# Side-chain replacements in a nanobody against Gp13

The target is Gp13.

Target sequence: MSKINAKEVIATILSELLKDKTIAKFGTDYPTTWNQFPLVIYRTADKPLAVDSDKLELRTEWNITLEIYHQSTVTQIAQQIVDRLSAIGFLCALTDANTAGLKRVICTASGVVDNATKHVYHK

Starting nanobody, numbered sequentially along the chain: QVQLVESGGGLVQPGRSLRLSCAASGYNIRYLSMAWYRQAPGKQRELVASISASGRTDYADSVKGRFTISRDNGKNTVYLQMNSLKPEDTAVYYCNVVALNYWGQGTQVTVSS

Computed backbone of the complex, before any changes:
């Protein structure tokens, strides 16, 4: 039974925003040249919470961090990401964190994936 | 729990039309990208059409101009309008939540004279 990989989930969501021209670039590494905005940088971390007797991972805790950068307001971009992640079941929080003359919002998202039902819930 | 239920399949003659429905429950598809795939016997599952949360659509070359994907967020349902059906469209059609790679049970479409 395949488990949900939240890194793939995030990449899919961000690819759609890229195709819609809502964002100009995304990735897991900071760019060497900071000239494409809006920019989203993300990372994920996972932890097994339940494993059956055959070592199959039953539930996985995921923590997602996204940094959204733009030269102008990032609010609508952040809300579109939150809407999509919340619709899947992740609990999201936004923090304004402007830096170096850029608007930046940090979005944290967390959830527990039931790998059998593909349901995402939060503690 | 997420459930996807496809319906609207059947046996039809070439040149006719069918409309497939995919009713979702468990979460709100308004914010999710949805897709239709199909699988003919002995072949790999292939993408037919997709619709993004923003409404942008994409189609396989083999169905462009004949098939239309749409959504009704109020009914939490995705549709596939299939016009000018051909025998090569015969397959089981599956609804899919793209970001989760989550699939329904499928509905059979058979196009035969």
């Amino acid at each position: 039974m395949s488990k949900i990989n939240a890194k793939e989930v995030i990449a899919t969501i961000l690819s759609e925003l890229l195709k819609d021209k809502t964002i100009a670039k995304f990735g897991t590494d900071y760019p060497t040249t900071w000239n494409q905005f809006p920019l989203v940088i993300y990372r994920t971390a996972d932890k097994p919470l339940a494993v059956d007797s055959d070592k199959l991972e039953l539930r996985t805790e995921w923590n997602i961090t996204l940094e959204i950068y733009h030269q102008s307001t990032v609010t609508q971009i952040a809300q579109q990401i939150v809407d999509r992640l919340s619709a899947i079941g992740f609990l999201c929080a936004l923090t304004d964190a402007n830096t170096a003359g850029l608007k930046r919002v940090i979005c944290t998202a967390s959830g527990v994936v039931d790998n059998a039902t593909k349901h995402v819930y939060h503690k | 729990q997420v459930q996807l239920v496809e319906s609207g399949g059947g046996l039809v003659q070439p040149g006719r039309s069918l409309r497939l429905s995919c009713a979702a429950s468990g979460y709100n598809i308004r914010y999710l990208s949805m897709a239709w795939y199909r699988q003919a016997p002995g072949k790999q599952r292939e993408l037919v059409a997709s619709i993004s949360a923003s409404g942008r659509t994409d189609y396989a070359d083999s169905v462009k101009g004949r098939f239309t994907i749409s959504r009704d967020n109020g009914k939490n349902t995705v549709y596939l309008q299939m016009n000018s059906l051909k025998p090569e469209d015969t397959a089981v059609y599956y609804c899919n939540v793209v970001a989760l790679n989550y699939w329904g049970q499928g509905t059979q479409v058979t196009v035969s004279s």

All structures and outcomes here are predictions from a structural model, and none has been verified by measurement.

## 1. Y27->W

The predicted effect of Y27->W, in the binder's CDR1, was positive. Tyrosine had only grazed target A87, while tryptophan lightly touched both A87 and I88. The larger ring probably suited this nonpolar patch of helix. This design became the running best.

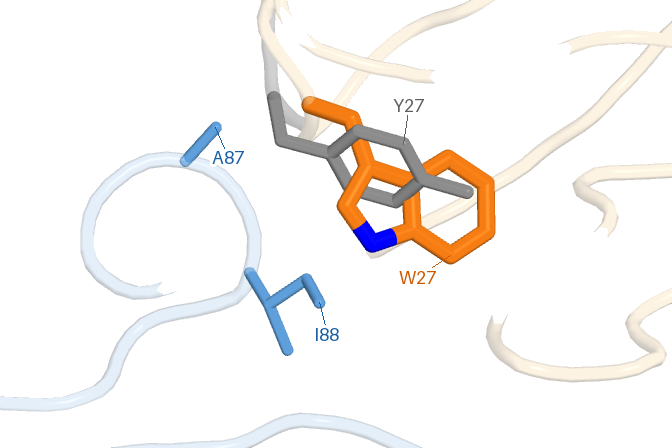
Y27->W beside target A87 and I88, with the old side chain gray, the new one orange and target residues blue. The close-ups each come from a single predicted structure, whose polar contacts are dashed; some don't hold up in repeat predictions, and the text doesn't count them.

## 2. Y31->D/S33->D

This CDR1 pair, Y31->D/S33->D, had a strongly negative predicted effect, and no reliable pose emerged. Binder Y31 had rested against target D83, R84 and A87, and binder S33 had hydrogen-bonded to target E16. Losing the ring or adding acids near D83 and E16 may have hurt, but the two replacements could not be judged separately.

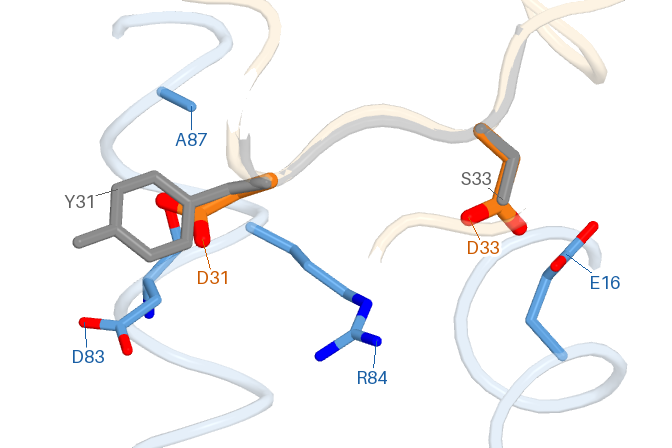
Y31->D/S33->D laid onto the earlier pose, with target E16, D83, R84 and A87.

## 3. G26->E/S52->R

For G26->E/S52->R, in CDR1 and CDR2, the predicted effect was positive. Binder G26 had lacked a steady contact, whereas glutamate lay against target H119. Binder S52 had only brushed target E16 and D20, whereas arginine formed a salt bridge with D20, a natural partner for a long, basic side chain.

Elsewhere, binder W27 settled onto target I88, and binder N28 gained packing and a backbone hydrogen bond with target A87. Binder R56 stopped packing against target K19. Both replacements joined W27 in the running best, sharing the credit.

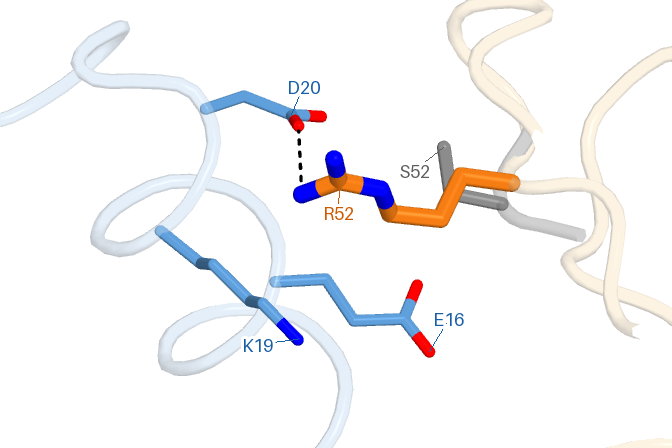
S52->R with target E16, K19 and D20.

## 4. I29->S/A99->L

The predicted effect was strongly negative for I29->S/A99->L, in CDR1 and CDR3, and the binder could not be placed with confidence. Binder I29 had made no steady target contact, and A99 had lightly touched target V9, T12 and I13. Leucine may have crowded that helix, or serine may have removed internal support for CDR1.

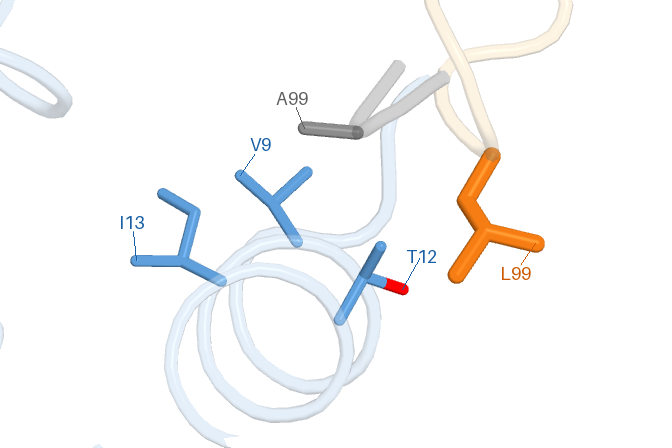
A99->L laid onto the earlier pose, with target V9, T12 and I13.

## 5. Y31->F/L100->F

Y31->F/L100->F, in CDR1 and CDR3, had a negative predicted effect. Binder F31 kept the tyrosine's contacts with target D83, R84 and A87. Binder L100 had packed against target I4 and I88, and phenylalanine added V9, K118 and V120. However, binder N28 lost its packing and backbone hydrogen bond with target A87, which may have outweighed the wider hydrophobic contact.

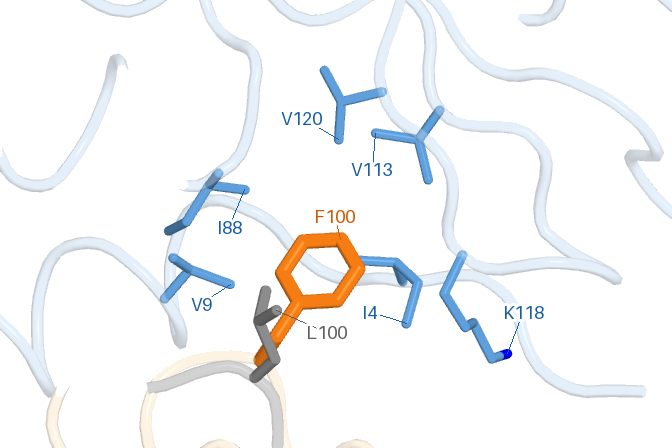
L100->F among target I4, V9, I88, V113, K118 and V120.

## 6. V98->Y

In CDR3, V98->Y gave a negative predicted effect. Like valine, tyrosine only skimmed target T12 and E16. Meanwhile, target D20 lost its salt bridge with binder R52 and its hydrogen bond with binder S54. The added bulk seems to have disturbed CDR2 without offering anything in return.

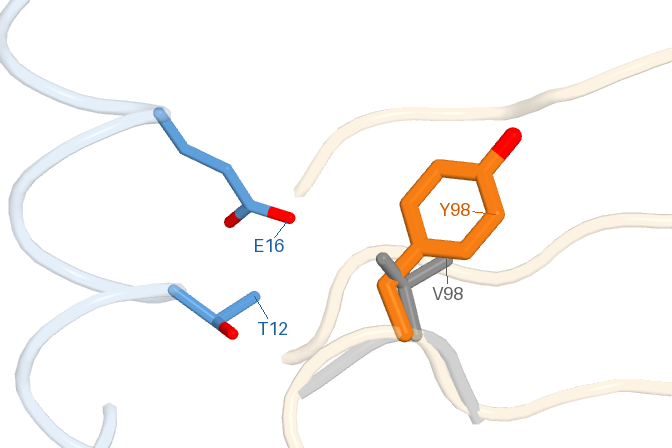
V98->Y with target T12 and E16.

## 7. E26->L/W27->M

With E26->L/W27->M in CDR1, the predicted effect was strongly negative, and the pose became uncertain. In the running best, binder E26 lay against target H119, and W27 against target I88 and K118. Leucine lacks glutamate's polar end and methionine lacks a broad ring, so either could have weakened this edge of the interface.

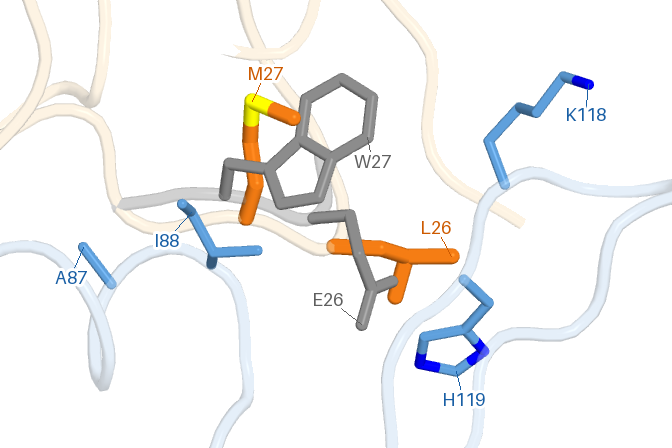
E26->L/W27->M laid onto the earlier pose, with target A87, I88, K118 and H119.

## 8. L32->I

A strongly negative predicted effect followed from L32->I in CDR1, leaving no dependable pose. Binder L32 had packed against target A87 and I88. Isoleucine is equally large and similarly hydrophobic but branches closer to the backbone, which suggests that shape mattered here.

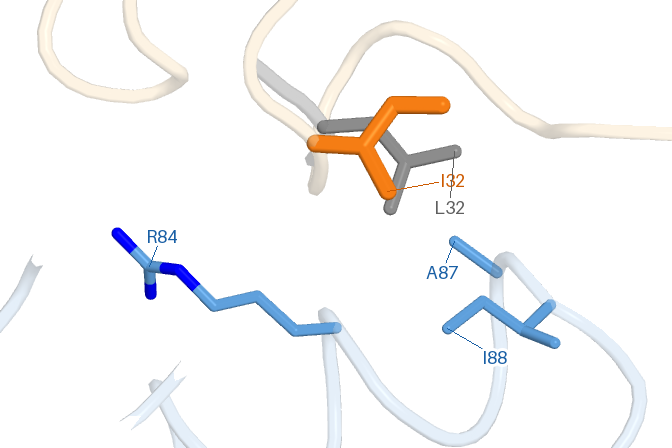
L32->I laid onto the earlier pose, with target R84, A87 and I88.

## 9. S33->E

The predicted effect of S33->E in CDR1 was strongly negative. Binder S33 had hydrogen-bonded to target E16. Glutamate instead brought a negative charge close to that acid, and the pose shifted. In this setting, the binder apparently failed to make up for the lost bond and the repulsion.

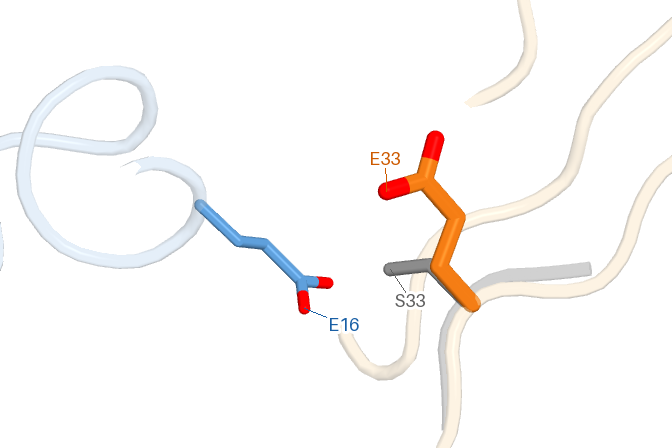
S33->E beside target E16.

## 10. Y31->R/S54->W

Y31->R/S54->W, in CDR1 and CDR2, was strongly negative in its predicted effect and yielded no trustworthy pose. The pair removed the binder's ring from target D83, R84 and A87, along with the serine that hydrogen-bonded to target D20. Arginine may have been repelled by target R84, or tryptophan may have been too bulky beside D20.

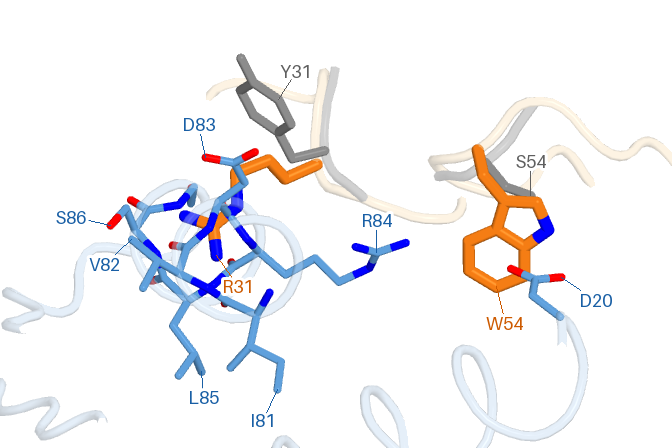
Y31->R/S54->W laid onto the earlier pose, with target D20, D83, R84 and A87.

## 11. V98->L

For V98->L in CDR3, the predicted effect was strongly negative. Valine's light touch on target T12 and E16 disappeared, and binder R52 and S54 again lost their bonds to target D20. As with tyrosine, a larger side chain probably unsettled CDR2, though the contacts did not fully explain why leucine cost more.

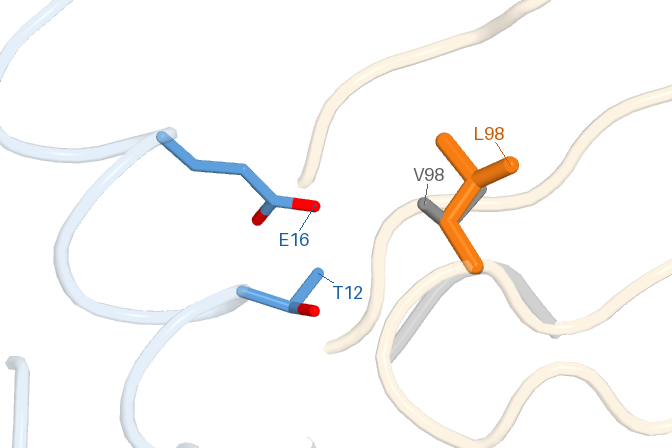
V98->L with target T12 and E16.

## 12. V98->H

At the same position, V98->H had an essentially neutral predicted effect. Histidine packed against target T12 and E16, which valine had only grazed, and hydrogen-bonded to E16. Binder S54 lost its hydrogen bond to target D20, but the R52 salt bridge survived. Gain and loss plausibly cancelled, and the running best kept V98.

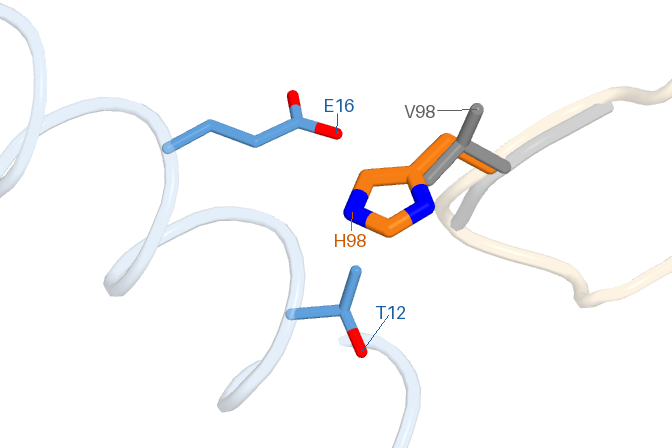
V98->H with target T12 and E16.

## 13. R56->E/L100->Y

The replacements R56->E/L100->Y, in CDR2 and CDR3, had a strongly negative predicted effect, with no reliable placement of the binder. Binder R56 had formed a salt bridge with target D20, which glutamate would tend to repel. Binder L100 had sat against target I4 and I88, where a larger ring with a hydroxyl might fit poorly. Either could account for the result.

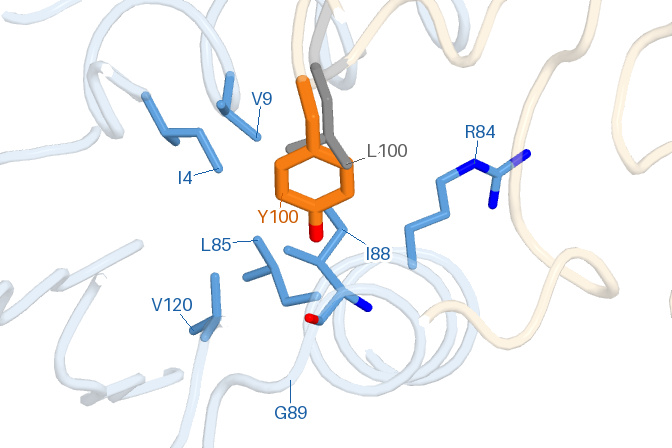
L100->Y laid onto the earlier pose, with target I4, V9, I88 and V120.

## 14. Y31->F/S33->E

Together in CDR1, Y31->F/S33->E produced a positive predicted effect. Binder F31 still packed against target D83 and A87, but no longer R84. Binder E33 gave up serine's hydrogen bond and sat near the like charge of target E16. That acid, however, gained packing from binder R52 and a hydrogen bond from the backbone of binder A53. Binder N28 lost its backbone bond to target A87.

This design differed from design 9 only in F31, so removing one hydroxyl changed how E33 fared. The new contacts with target E16 may have offset the repulsion, but they did not reveal why phenylalanine allowed this. Both replacements entered the running best.

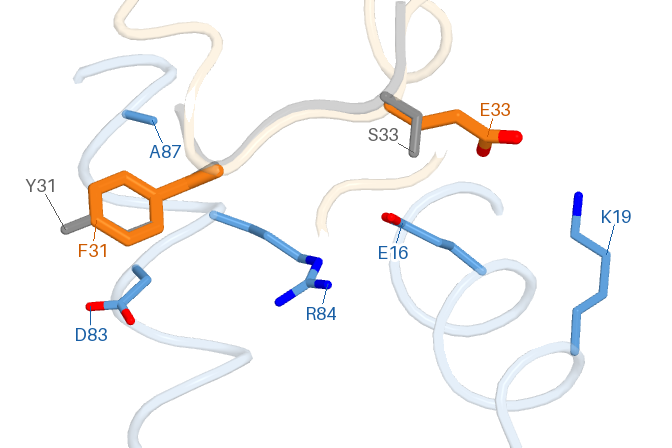
Y31->F/S33->E with target E16, K19, D83, R84 and A87.

## 15. W27->Y/A99->P

The predicted effect of W27->Y/A99->P, in CDR1 and CDR3, was strongly negative, and no pose could be trusted. Binder W27 had covered target I88 and K118, and binder A99 had packed against target I13. Returning to tyrosine probably gave up an earlier gain, while proline may have distorted the CDR3 backbone.

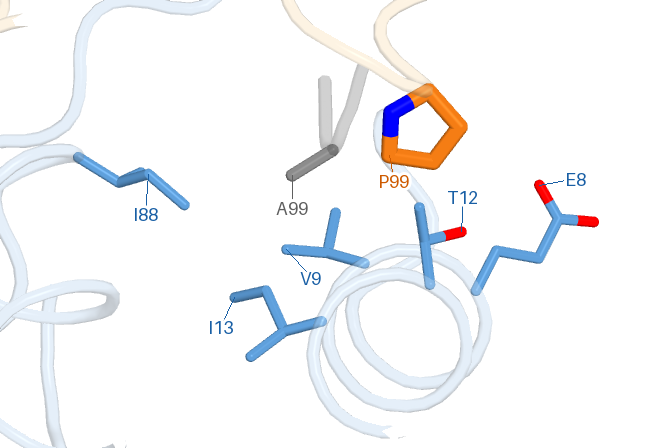
A99->P laid onto the earlier pose, with target E8, V9, T12, I13 and I88.

## 16. S54->L/L100->Y

S54->L/L100->Y, in CDR2 and CDR3, gave a strongly negative predicted effect. The binder adopted a different pose. Its S54 had hydrogen-bonded to target D20, but L54 lay against target I4, I88 and V120. Binder L100 had packed against target I88, whereas Y100 found no steady contact. Losing a polar anchor while altering a hydrophobic one may have favored this rearrangement.

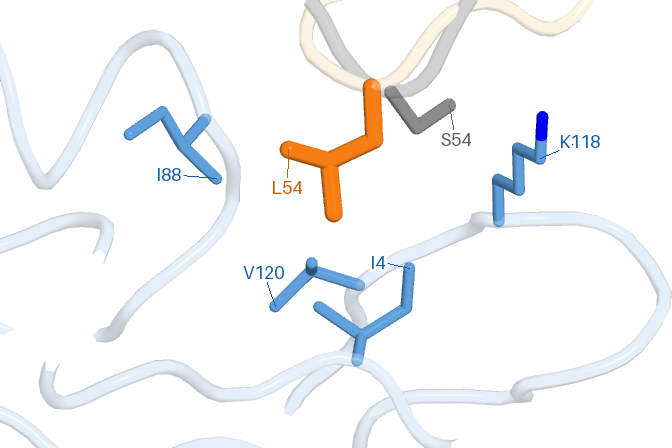
S54->L, with the old binder laid onto the new pose, near target I4, I88, K118 and V120.

## The resulting design and the target's preferences

Design 14 was the overall best, carrying G26->E/Y27->W/Y31->F/S33->E/S52->R. Its interface was modelled with confidence, and the combined predicted effect relative to the start was strongly positive.

Final sequence: QVQLVESGGGLVQPGRSLRLSCAASEWNIRFLEMAWYRQAPGKQRELVASIRASGRTDYADSVKGRFTISRDNGKNTVYLQMNSLKPEDTAVYYCNVVALNYWGQGTQVTVSS

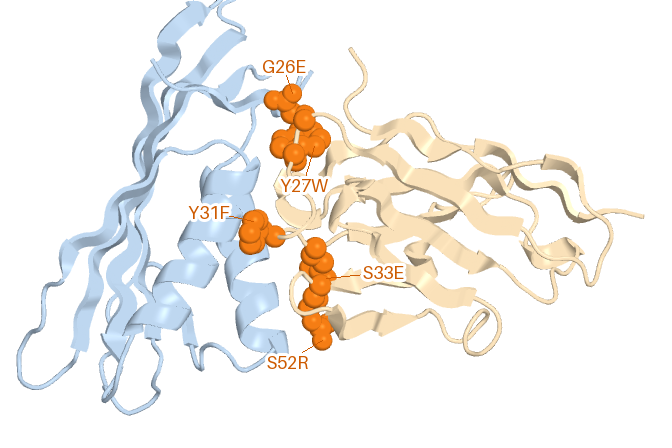
The final complex, with the target pale blue, the binder pale orange and side chains that differ from the start as orange spheres.

The predictions favored well-fitted hydrophobic side chains around target A87 and I88: tryptophan at binder position 27, an aromatic ring at 31, and leucines at 32 and 100. Binder A99 provided a small contact with target I13. Along the target's strand, binder W27 and Y102 packed against K118, and binder E26 hydrogen-bonded to H119.

At target D20, the predictions favored basic and hydrogen-bonding partners, namely binder R52, R56 and S54. Position 33, facing target E16, depended on its neighbors: serine suited Y31, while glutamate was favored only alongside F31.

The predictions argued against isoleucine at binder position 32 and against tyrosine or leucine at 98. Designs with a charge at 31, an acid at 56, or larger residues at 54, 99 or 100 also fared worse, although each carried a second replacement. Added contacts were generally not favored when they came at the expense of existing bonds to target D20.